# Substitutions in a minibinder against an MBL fold metallo-hydrolase

The target was an MBL fold metallo-hydrolase from Bacteroidota.

Target sequence: MKIKSFVFNSFQENTFVVHDASGEAFIIDPGCSTPDEQKKLREYVVDNHLHPLAVVLTHGHIDHILGVPFCVNEWHVPVWIHPADGFLYRQAVAYAQIFGLTISSMPDPERMLDEGEVLRCGEECLEVLHVPGHSPGGIALYSRAGQVLFPGDILFSGSIGRSDLPGGDHQLLVDGIRRKLLVLPESTVVWPGHGPSTTIGEEKAGNPYL

Starting binder sequence: GEEDLSEEEKDFRRRRKKMIPRLAKNLKKLAKEIEEIAEEYIESGFDPKVLEELEDLIFFYANIFAKYEYLLEMMQ

Computed backbone of the complex, before any changes:
């Protein structure tokens, strides 16, 4: 499994391109918001001869979805999201306007992701784990063979997602992380929505919120 | 200072510098809208549909406020 990370937008959001030797790829949480950021993502796809299959969203917050219209227009890919975040996704244009960012429209999601679904990209598999509490439709994407996790804003190095906003639920978030994420192999590398990578073992041992 | 930052980090800071005062201005506008709908809720005799509008707007405001706090922390 190959993972390319980008840091995009004012919130320094982590965007990921996941692929293998086949050239099939997923674009996870595209946050590209400027022409220069869009160019960086495009060039990686072109230079590595990639064929994007879908945009996969860990959740519907604005900083993780700013690049969705660009990706859909460039590669004609579907957008996949958990249905409980549909309300956030539908409000993207209004949120963008408040932040002084321009999105003309958001394409409709074509697949609603749910707990236990397996997403296939070449020889790579990502299992959907629904972990609400930061947002109602927050998901983590787990590859057993790749030994990696993309938790979005559920789990960070030394922290967890904020859960004190409307639609959040702190106990639900903590219980979901413990039950679904901390039980994964300790060597699993965590690629969060913001900040540096970590491992399940490090967070199990030392995360002050868990 | 800023002279020691990469060009990429300088660009993120410039974008945040523009966004911060815009968010403050827009939060003020949203607070005014919240006030107006709260008055309507009382005048309507506590209409549940008006309450739903008020709760939706407060939810929208709270999410924006959280992003504003995050932007301010990132400028440290």

All structures and effects described here were predicted by computation, and none was measured in an experiment.

Round 1. The modelled complex suggested that Phe59→Asp/Asn63→Arg tightened binding relative to the starting design. Asn63 had rested against target Tyr95 alone, whereas arginine also reached Phe87, Leu88 and Pro166 and hydrogen-bonded to the Pro166 backbone. Asp59 kept target Pro166 but gave up Phe87, and binder Ile64 lost target Phe99. The longer reach at position 63 may have outweighed these losses, though neither substitution was tested alone. Both were carried forward.

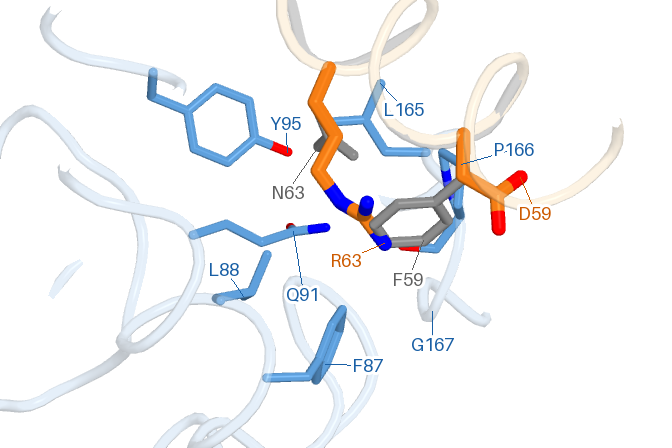
Asn63→Arg and Phe59→Asp, with old side chains in gray, new ones in orange, and target residues including Phe87, Leu88, Tyr95 and Pro166 in blue. Here and below, any dashes link polar atoms that lie close in one sampled model; a bond that most other predictions lack is treated as absent in the text.

Round 2. The Phe12→Leu/Tyr70→Glu variant, modelled with the target, appeared to be a far weaker binder than the best design so far. Phe12 had covered target Val7, Phe8, Asn9 and Gln12, a patch that leucine only grazed. Glu70 lost the tyrosine's contact with target Phe11 and hydrogen bond to His194, and brought a negative charge near target Asp63. Lost aromatic packing and charge repulsion probably both contributed.

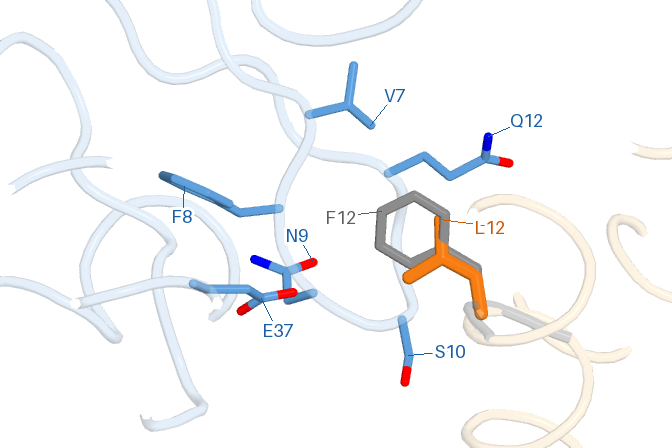
Phe12→Leu beside target Val7, Phe8, Asn9 and Gln12.

Round 3. Following Phe12→His/Asn26→Trp, the target was predicted to be bound much less well than by the best design so far. His12 formed hydrogen bonds with target Ser10 and Glu37 but left Val7, Phe8 and Gln12, and binder Arg15 lost its salt bridge to Glu37. Trp26 still lay against target Ile98, without the asparagine's hydrogen bond to that backbone. The new polar contacts apparently could not replace the old arrangement.

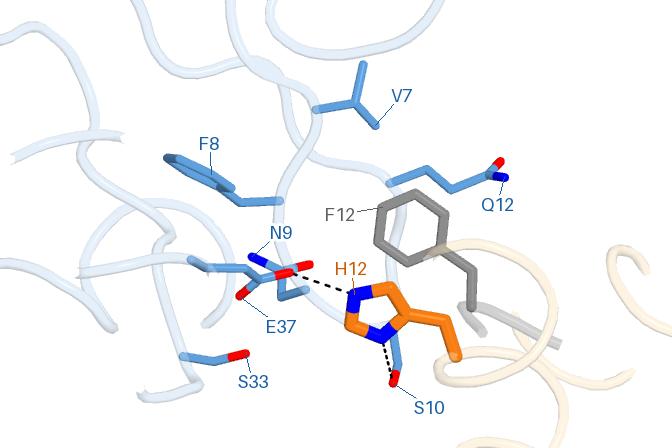
Phe12→His among target Val7, Phe8, Ser10 and Glu37.

Round 4. The Phe12→Tyr/Arg16→Glu variant was computed to be a far weaker binder than the best design so far. It could not be placed reliably on the target, so its contacts were unknown. Arg16 had hydrogen-bonded to target Gln12 and the Ser10 backbone, a donor role that glutamate cannot normally fill. Tyrosine also added a hydroxyl to the ring that had sat against target Val7 and Phe8.

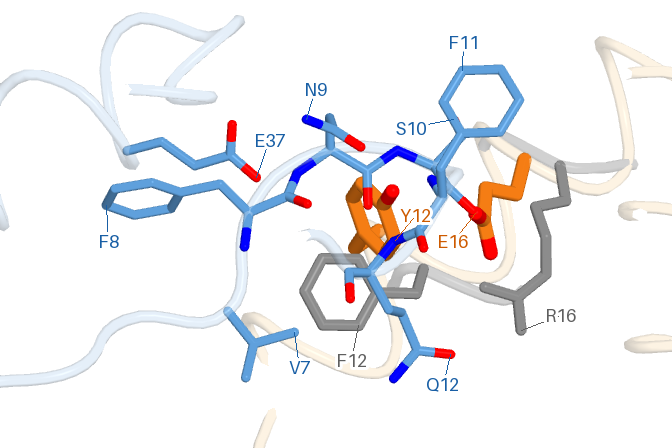
Phe12→Tyr/Arg16→Glu laid onto the earlier design's pose, near target Val7, Phe8, Ser10 and Gln12.

Round 5. The Arg15→His/Leu71→Phe change seemed to hurt predicted binding badly, and no dependable complex emerged. Histidine, shorter and mostly neutral, was unlikely to preserve the salt bridge from Arg15 to target Glu37. Phenylalanine may also have been awkward where Leu71 had fitted against target Ser10 and Phe11.

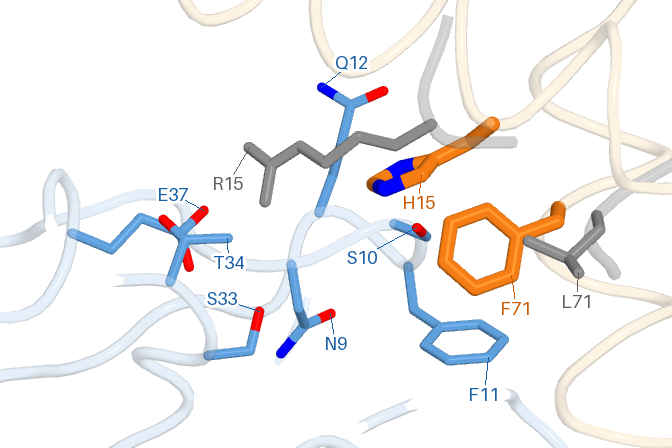
Arg15→His/Leu71→Phe overlaid on the earlier pose, with target Ser10, Phe11 and Glu37.

Round 6. Modelling suggested that Asp59→Arg/Leu71→Phe greatly loosened binding compared with the best design so far. The pair reversed the charge next to target Pro166 and again enlarged the side chain facing target Ser10 and Phe11. The binder's placement was uncertain, so contacts offered no explanation. Suspicion fell on Phe71, shared with the previous round, but it had not been isolated.

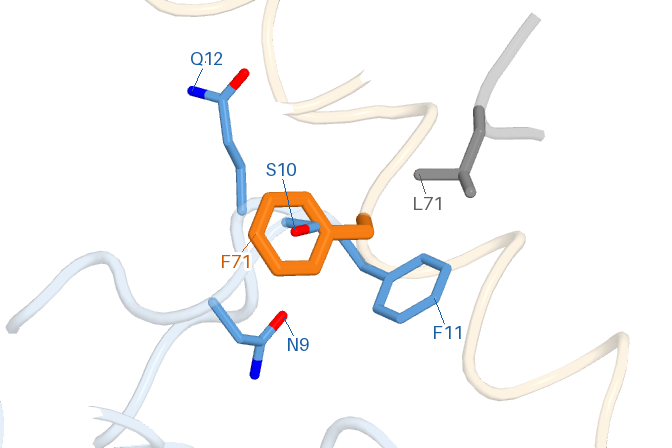
Leu71→Phe superimposed on the earlier pose, beside target Asn9, Ser10, Phe11 and Gln12.

Round 7. In the model, Phe12→Thr/Ala66→Leu looked like a much weaker binder than the best design so far, with no trustworthy bound arrangement. Threonine is small and a poor helix former, and probably could not cover the surface around target Val7 and Phe8 as phenylalanine had. Leucine added bulk where Ala66 already met target Leu165.

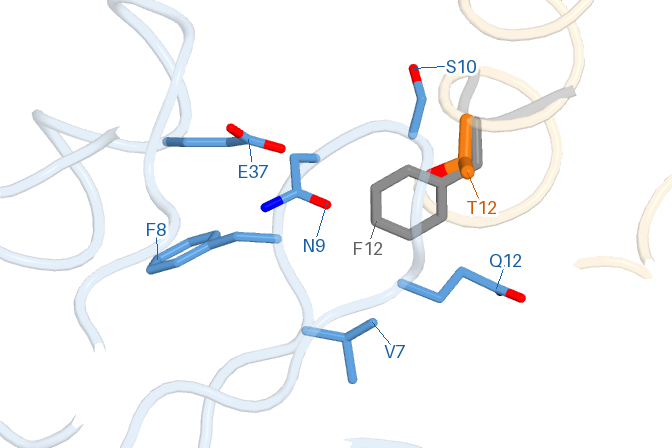
Phe12→Thr with target Val7, Phe8, Asn9 and Gln12.

Round 8. After Leu23→Ala/Ala62→Val/Ile64→Ala, the target was expected to be bound better than by the best design so far. Ala23 kept target Phe99 but released Ile98, Val62 stayed on Pro166, and Ala64 still met Tyr95 and Ile98. The gains appeared elsewhere: binder Asn26 hydrogen-bonded to the target Gln97 backbone, Leu27 reached target Ile98, and Phe60 reached target Gln91. Smaller side chains may have let the binder settle closer to this target helix. All three substitutions were kept.

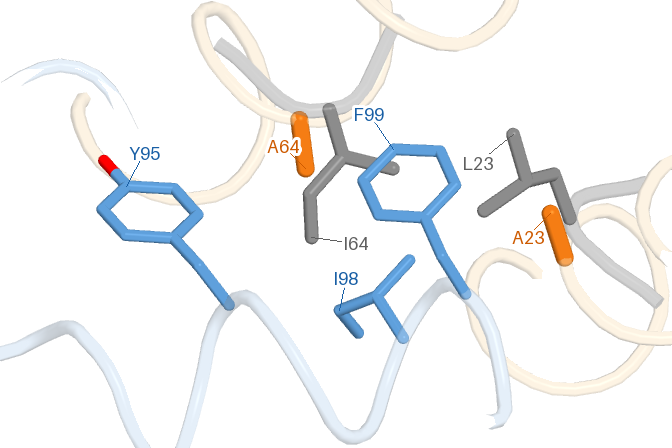
Ile64→Ala and Leu23→Ala facing target Tyr95, Ile98 and Phe99.

Round 9. The Met19→Arg/Leu71→Ala variant was predicted to bind far more weakly than the best design so far, and its position on the target was unresolved. Both original side chains had nestled against target Ser10, Phe11 and Phe99, with Met19 also reaching Leu101. Putting a charge into this largely hydrophobic cluster while shrinking the leucine plausibly disrupted it.

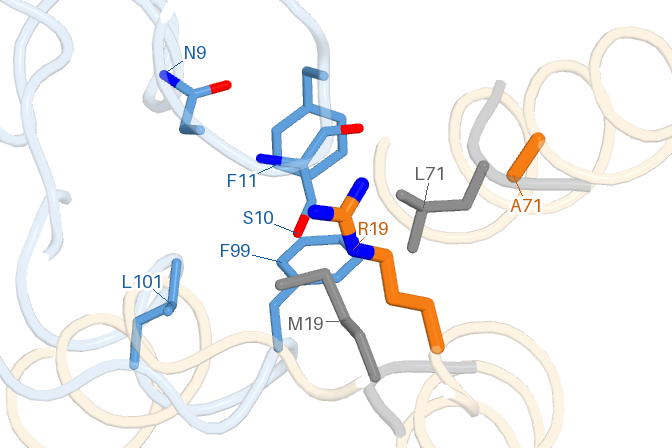
Met19→Arg/Leu71→Ala laid onto the earlier pose, around target Ser10, Phe11, Phe99 and Leu101.

Round 10. The Phe60→Leu/Leu71→Phe/Met74→Arg change appeared to do severe harm to modelled binding. Phe60 had spanned target Gln91, Ala94, Tyr95 and Ile98, while Leu71 and Met74 had both leaned on target Phe11. Reduced coverage of the helix, or new bulk and charge beside Phe11, could have been responsible. Without a credible complex, these remained guesses.

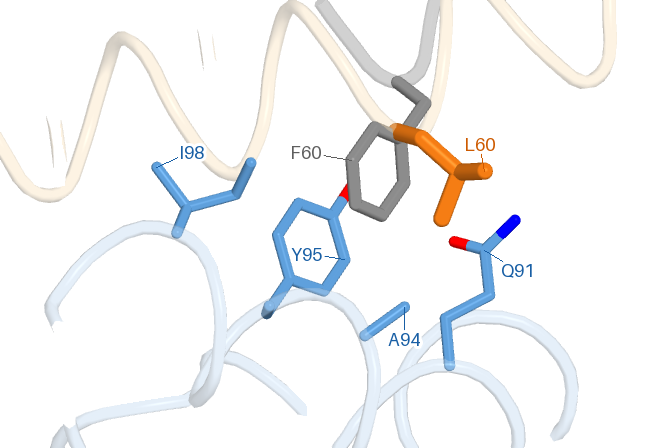
Phe60→Leu overlaid on the earlier pose, against target Gln91, Ala94, Tyr95 and Ile98.

Round 11. The modelled complex indicated that Arg22→Ile/Arg63→Ile tightened binding relative to the best design so far. Position 22 remained only lightly in touch with the target near Ile98 and Gly100. Ile63 retained target Leu88, Tyr95 and Pro166 but lost Phe87 and the backbone hydrogen bond. The contacts alone did not explain the gain, though isoleucine may be cheaper to bury than arginine on such a nonpolar patch. Both substitutions were carried forward.

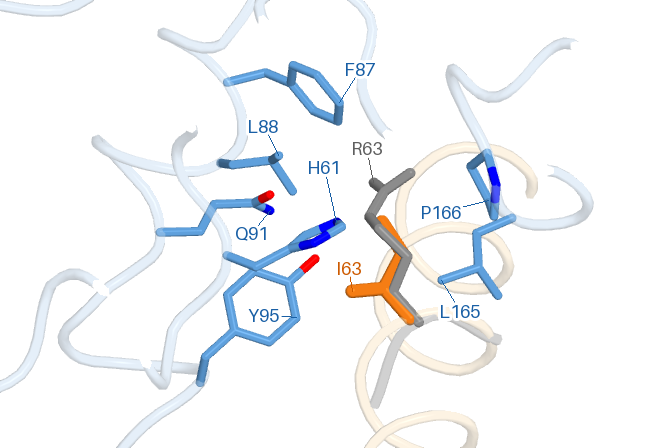
Arg63→Ile among target Phe87, Leu88, Tyr95 and Pro166.

Round 12. Modelled in complex, Ala23→Glu/Tyr68→Trp was seemingly a far weaker binder than the best design so far. Glu23 lay against target Ile98 as well as Phe99, while binder Leu27 lost Ile98 and binder Ile63 lost target Leu88. Trp68, like the tyrosine, merely brushed target Phe99. The likelier cause was a carboxylate pressed against hydrophobic side chains.

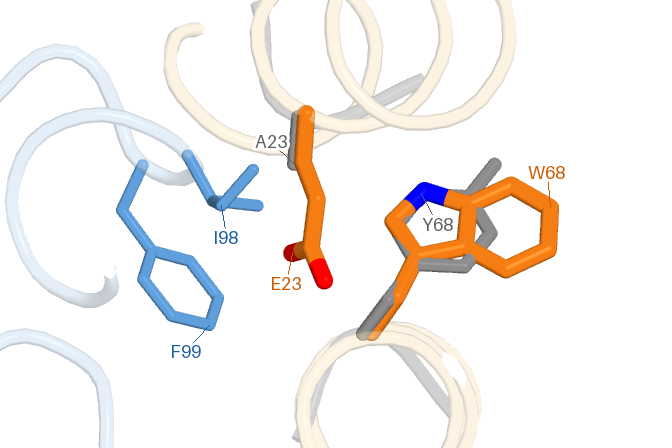
Ala23→Glu/Tyr68→Trp near target Ile98 and Phe99.

Round 13. With Ile22→Val/Glu69→Gln/Leu71→Phe, the target was predicted to be held less well than by the best design so far. Val22 stayed peripheral, and neutral Gln69 lost the salt bridge to target Arg162. Phe71 kept the leucine's partners, but binder Met19 lost target Phe11, while Lys67 gained target His61. The ring could therefore be accommodated here, perhaps at the expense of neighbouring packing.

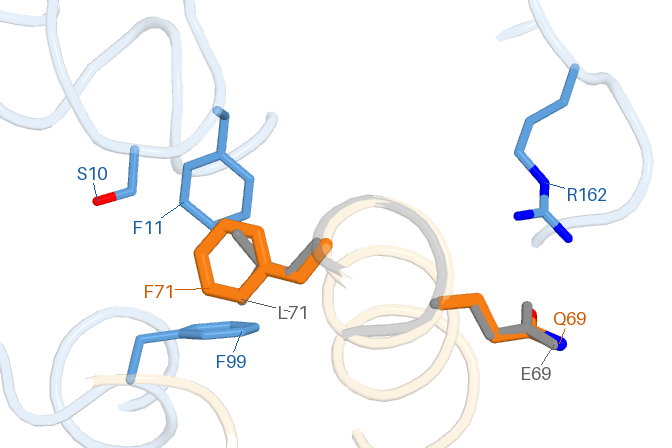
Leu71→Phe and Glu69→Gln with target Ser10, Phe11, Phe99 and Arg162.

Round 14. The Val62→Leu/Ala66→Asp variant was about equal to the best design so far in computed binding. Leu62 sat on target Pro166 as valine had, and Asp66 kept target Leu165 while adding a salt bridge to Arg162. That bridge may only have repaid the cost of stripping water from the charges. The pair was not adopted.

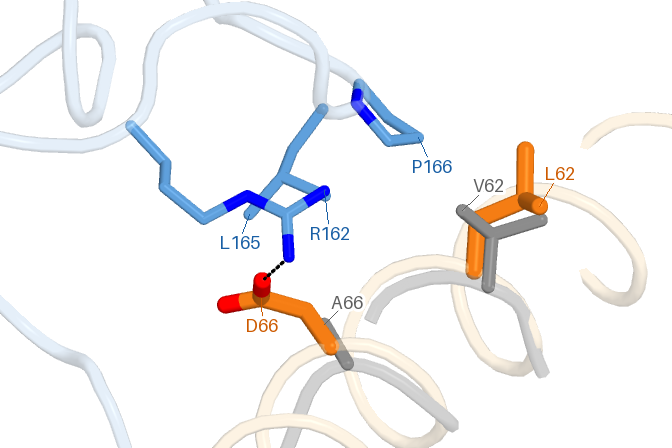
Ala66→Asp and Val62→Leu beside target Arg162, Leu165 and Pro166.

Round 15. The Ala23→Phe/Asn26→Ile/Lys67→Leu change seemed to weaken predicted binding sharply. Ile26 could not make the asparagine's hydrogen bonds to the backbone of target Gln97 and Ile98, and Leu67 gave up the salt bridge to target Asp63. Phe23 reached target Phe11, but binder Met19 lost Phe11 and Leu101, and Leu27 lost target Ile98. Added hydrophobic surface apparently did not compensate for missing polar partners and displaced neighbours.

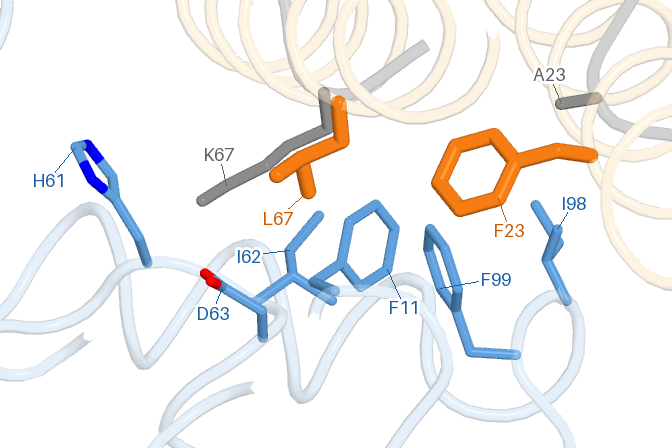
Lys67→Leu and Ala23→Phe among target Phe11, Ile62, Asp63 and Phe99.

Round 16. The model suggested that Asn26→His/Ile63→Pro loosened binding compared with the best design so far. His26 preserved the asparagine's contacts, but Pro63 no longer reached target Leu88. Binder Asp59 also lost target Pro166, and Leu71 lost target Ser10 and Phe99. Proline lacks the backbone hydrogen that helices rely on, so distortion of the second helix could explain these scattered losses.

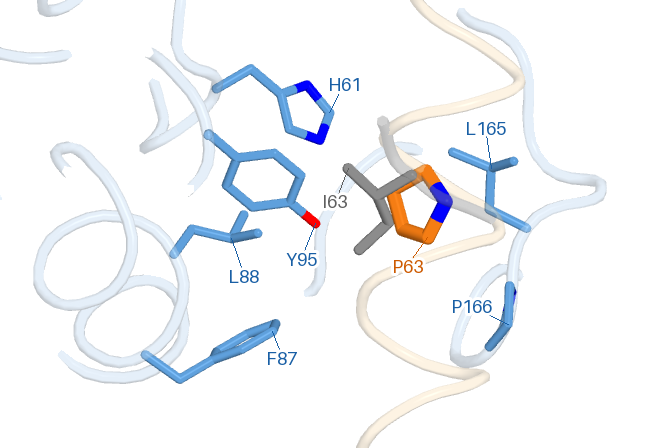
Ile63→Pro facing target Leu88, Tyr95 and Pro166.

Round 17. The Phe60→Met/Glu69→Gln variant, as modelled, seemed to bind about as well as the best design so far. Methionine covered the same target residues as phenylalanine, and binder Ala64 gained target Phe99. Gln69 lost the bridge to target Arg162, and Ile63 slipped off target Leu88. Neither contact looked essential, although opposing effects might have cancelled. The variant was set aside.

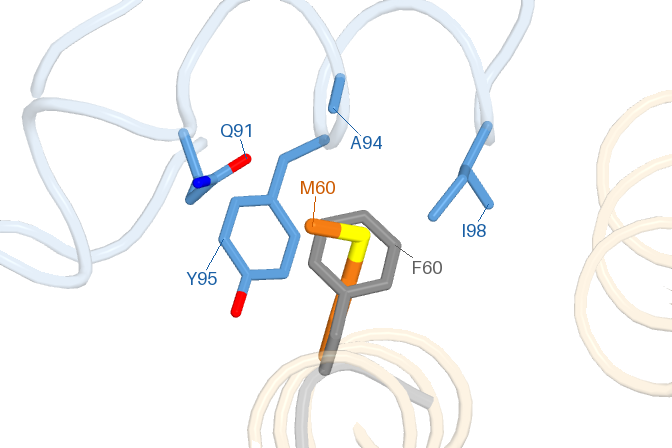
Phe60→Met against target Gln91, Ala94, Tyr95 and Ile98.

Round 18. Following Met19→His/Ala23→Gly, the target was expected to be bound less well than by the best design so far. His19 hydrogen-bonded to target Ser10 but lacked the methionine's packing against Phe11, Phe99 and Leu101, and Gly23 scarcely reached Phe99. Binder Ile22 engaged target Phe99 and Gly100, and Leu30 replaced Leu27 on target Ile98. These adjustments presumably fell short, and glycine may also have destabilised the helix.

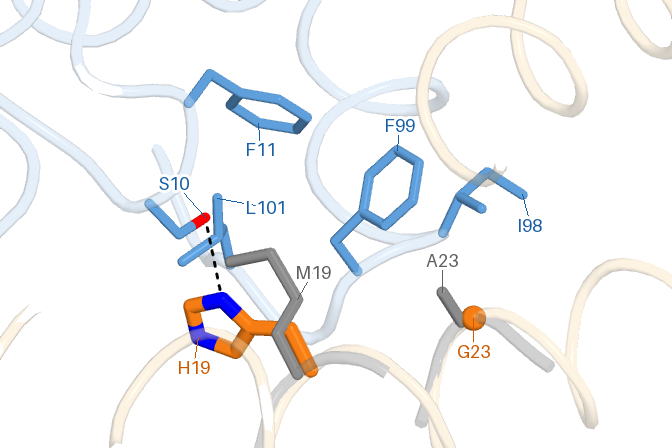
Met19→His/Ala23→Gly near target Ser10, Phe11, Phe99 and Leu101.

The best design overall came from round 11. It differed from the start by Arg22→Ile/Leu23→Ala/Phe59→Asp/Ala62→Val/Asn63→Ile/Ile64→Ala and was predicted to bind far better, through a confidently modelled interface.

Final binder sequence: GEEDLSEEEKDFRRRRKKMIPIAAKNLKKLAKEIEEIAEEYIESGFDPKVLEELEDLIDFYVIAFAKYEYLLEMMQ

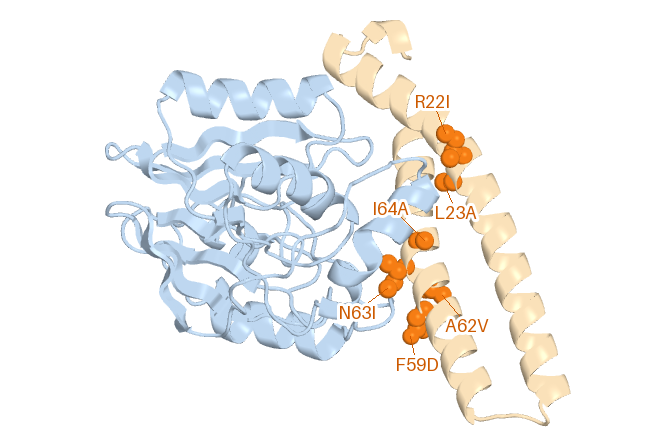
The whole final complex, with the target in pale blue, the binder in pale orange and side chains that differ from the start as orange spheres.

Because substitutions always came in groups, the preferences of single positions remained inferences. Along the target stretch from Val7 to Gln12, the predictions favored keeping binder Phe12 for aromatic packing and Arg16 as a hydrogen-bond donor. Around target Phe11 and Phe99, they favored the largely nonpolar cover of binder Met19, Tyr70, Leu71 and Met74. The favored polar links joined binder Arg15 to target Glu37, Lys67 to target Asp63, and Asn26 to the backbone of target Gln97 and Ile98. Salt bridges to target Arg162 seemed to matter less.

Facing target Tyr95, Ile98 and Phe99, the predictions favored small alanines at binder positions 23 and 64, beside a large hydrophobic residue, phenylalanine or methionine, at 60. Near target Leu88 and Pro166, they favored compact nonpolar side chains such as binder Val62 and Ile63. They disfavored variants that replaced Phe12, put polar residues at 19, added charge or bulk at 23, placed an acid at 70, exchanged Leu71 for phenylalanine or alanine, or introduced proline or glycine into the interface helices.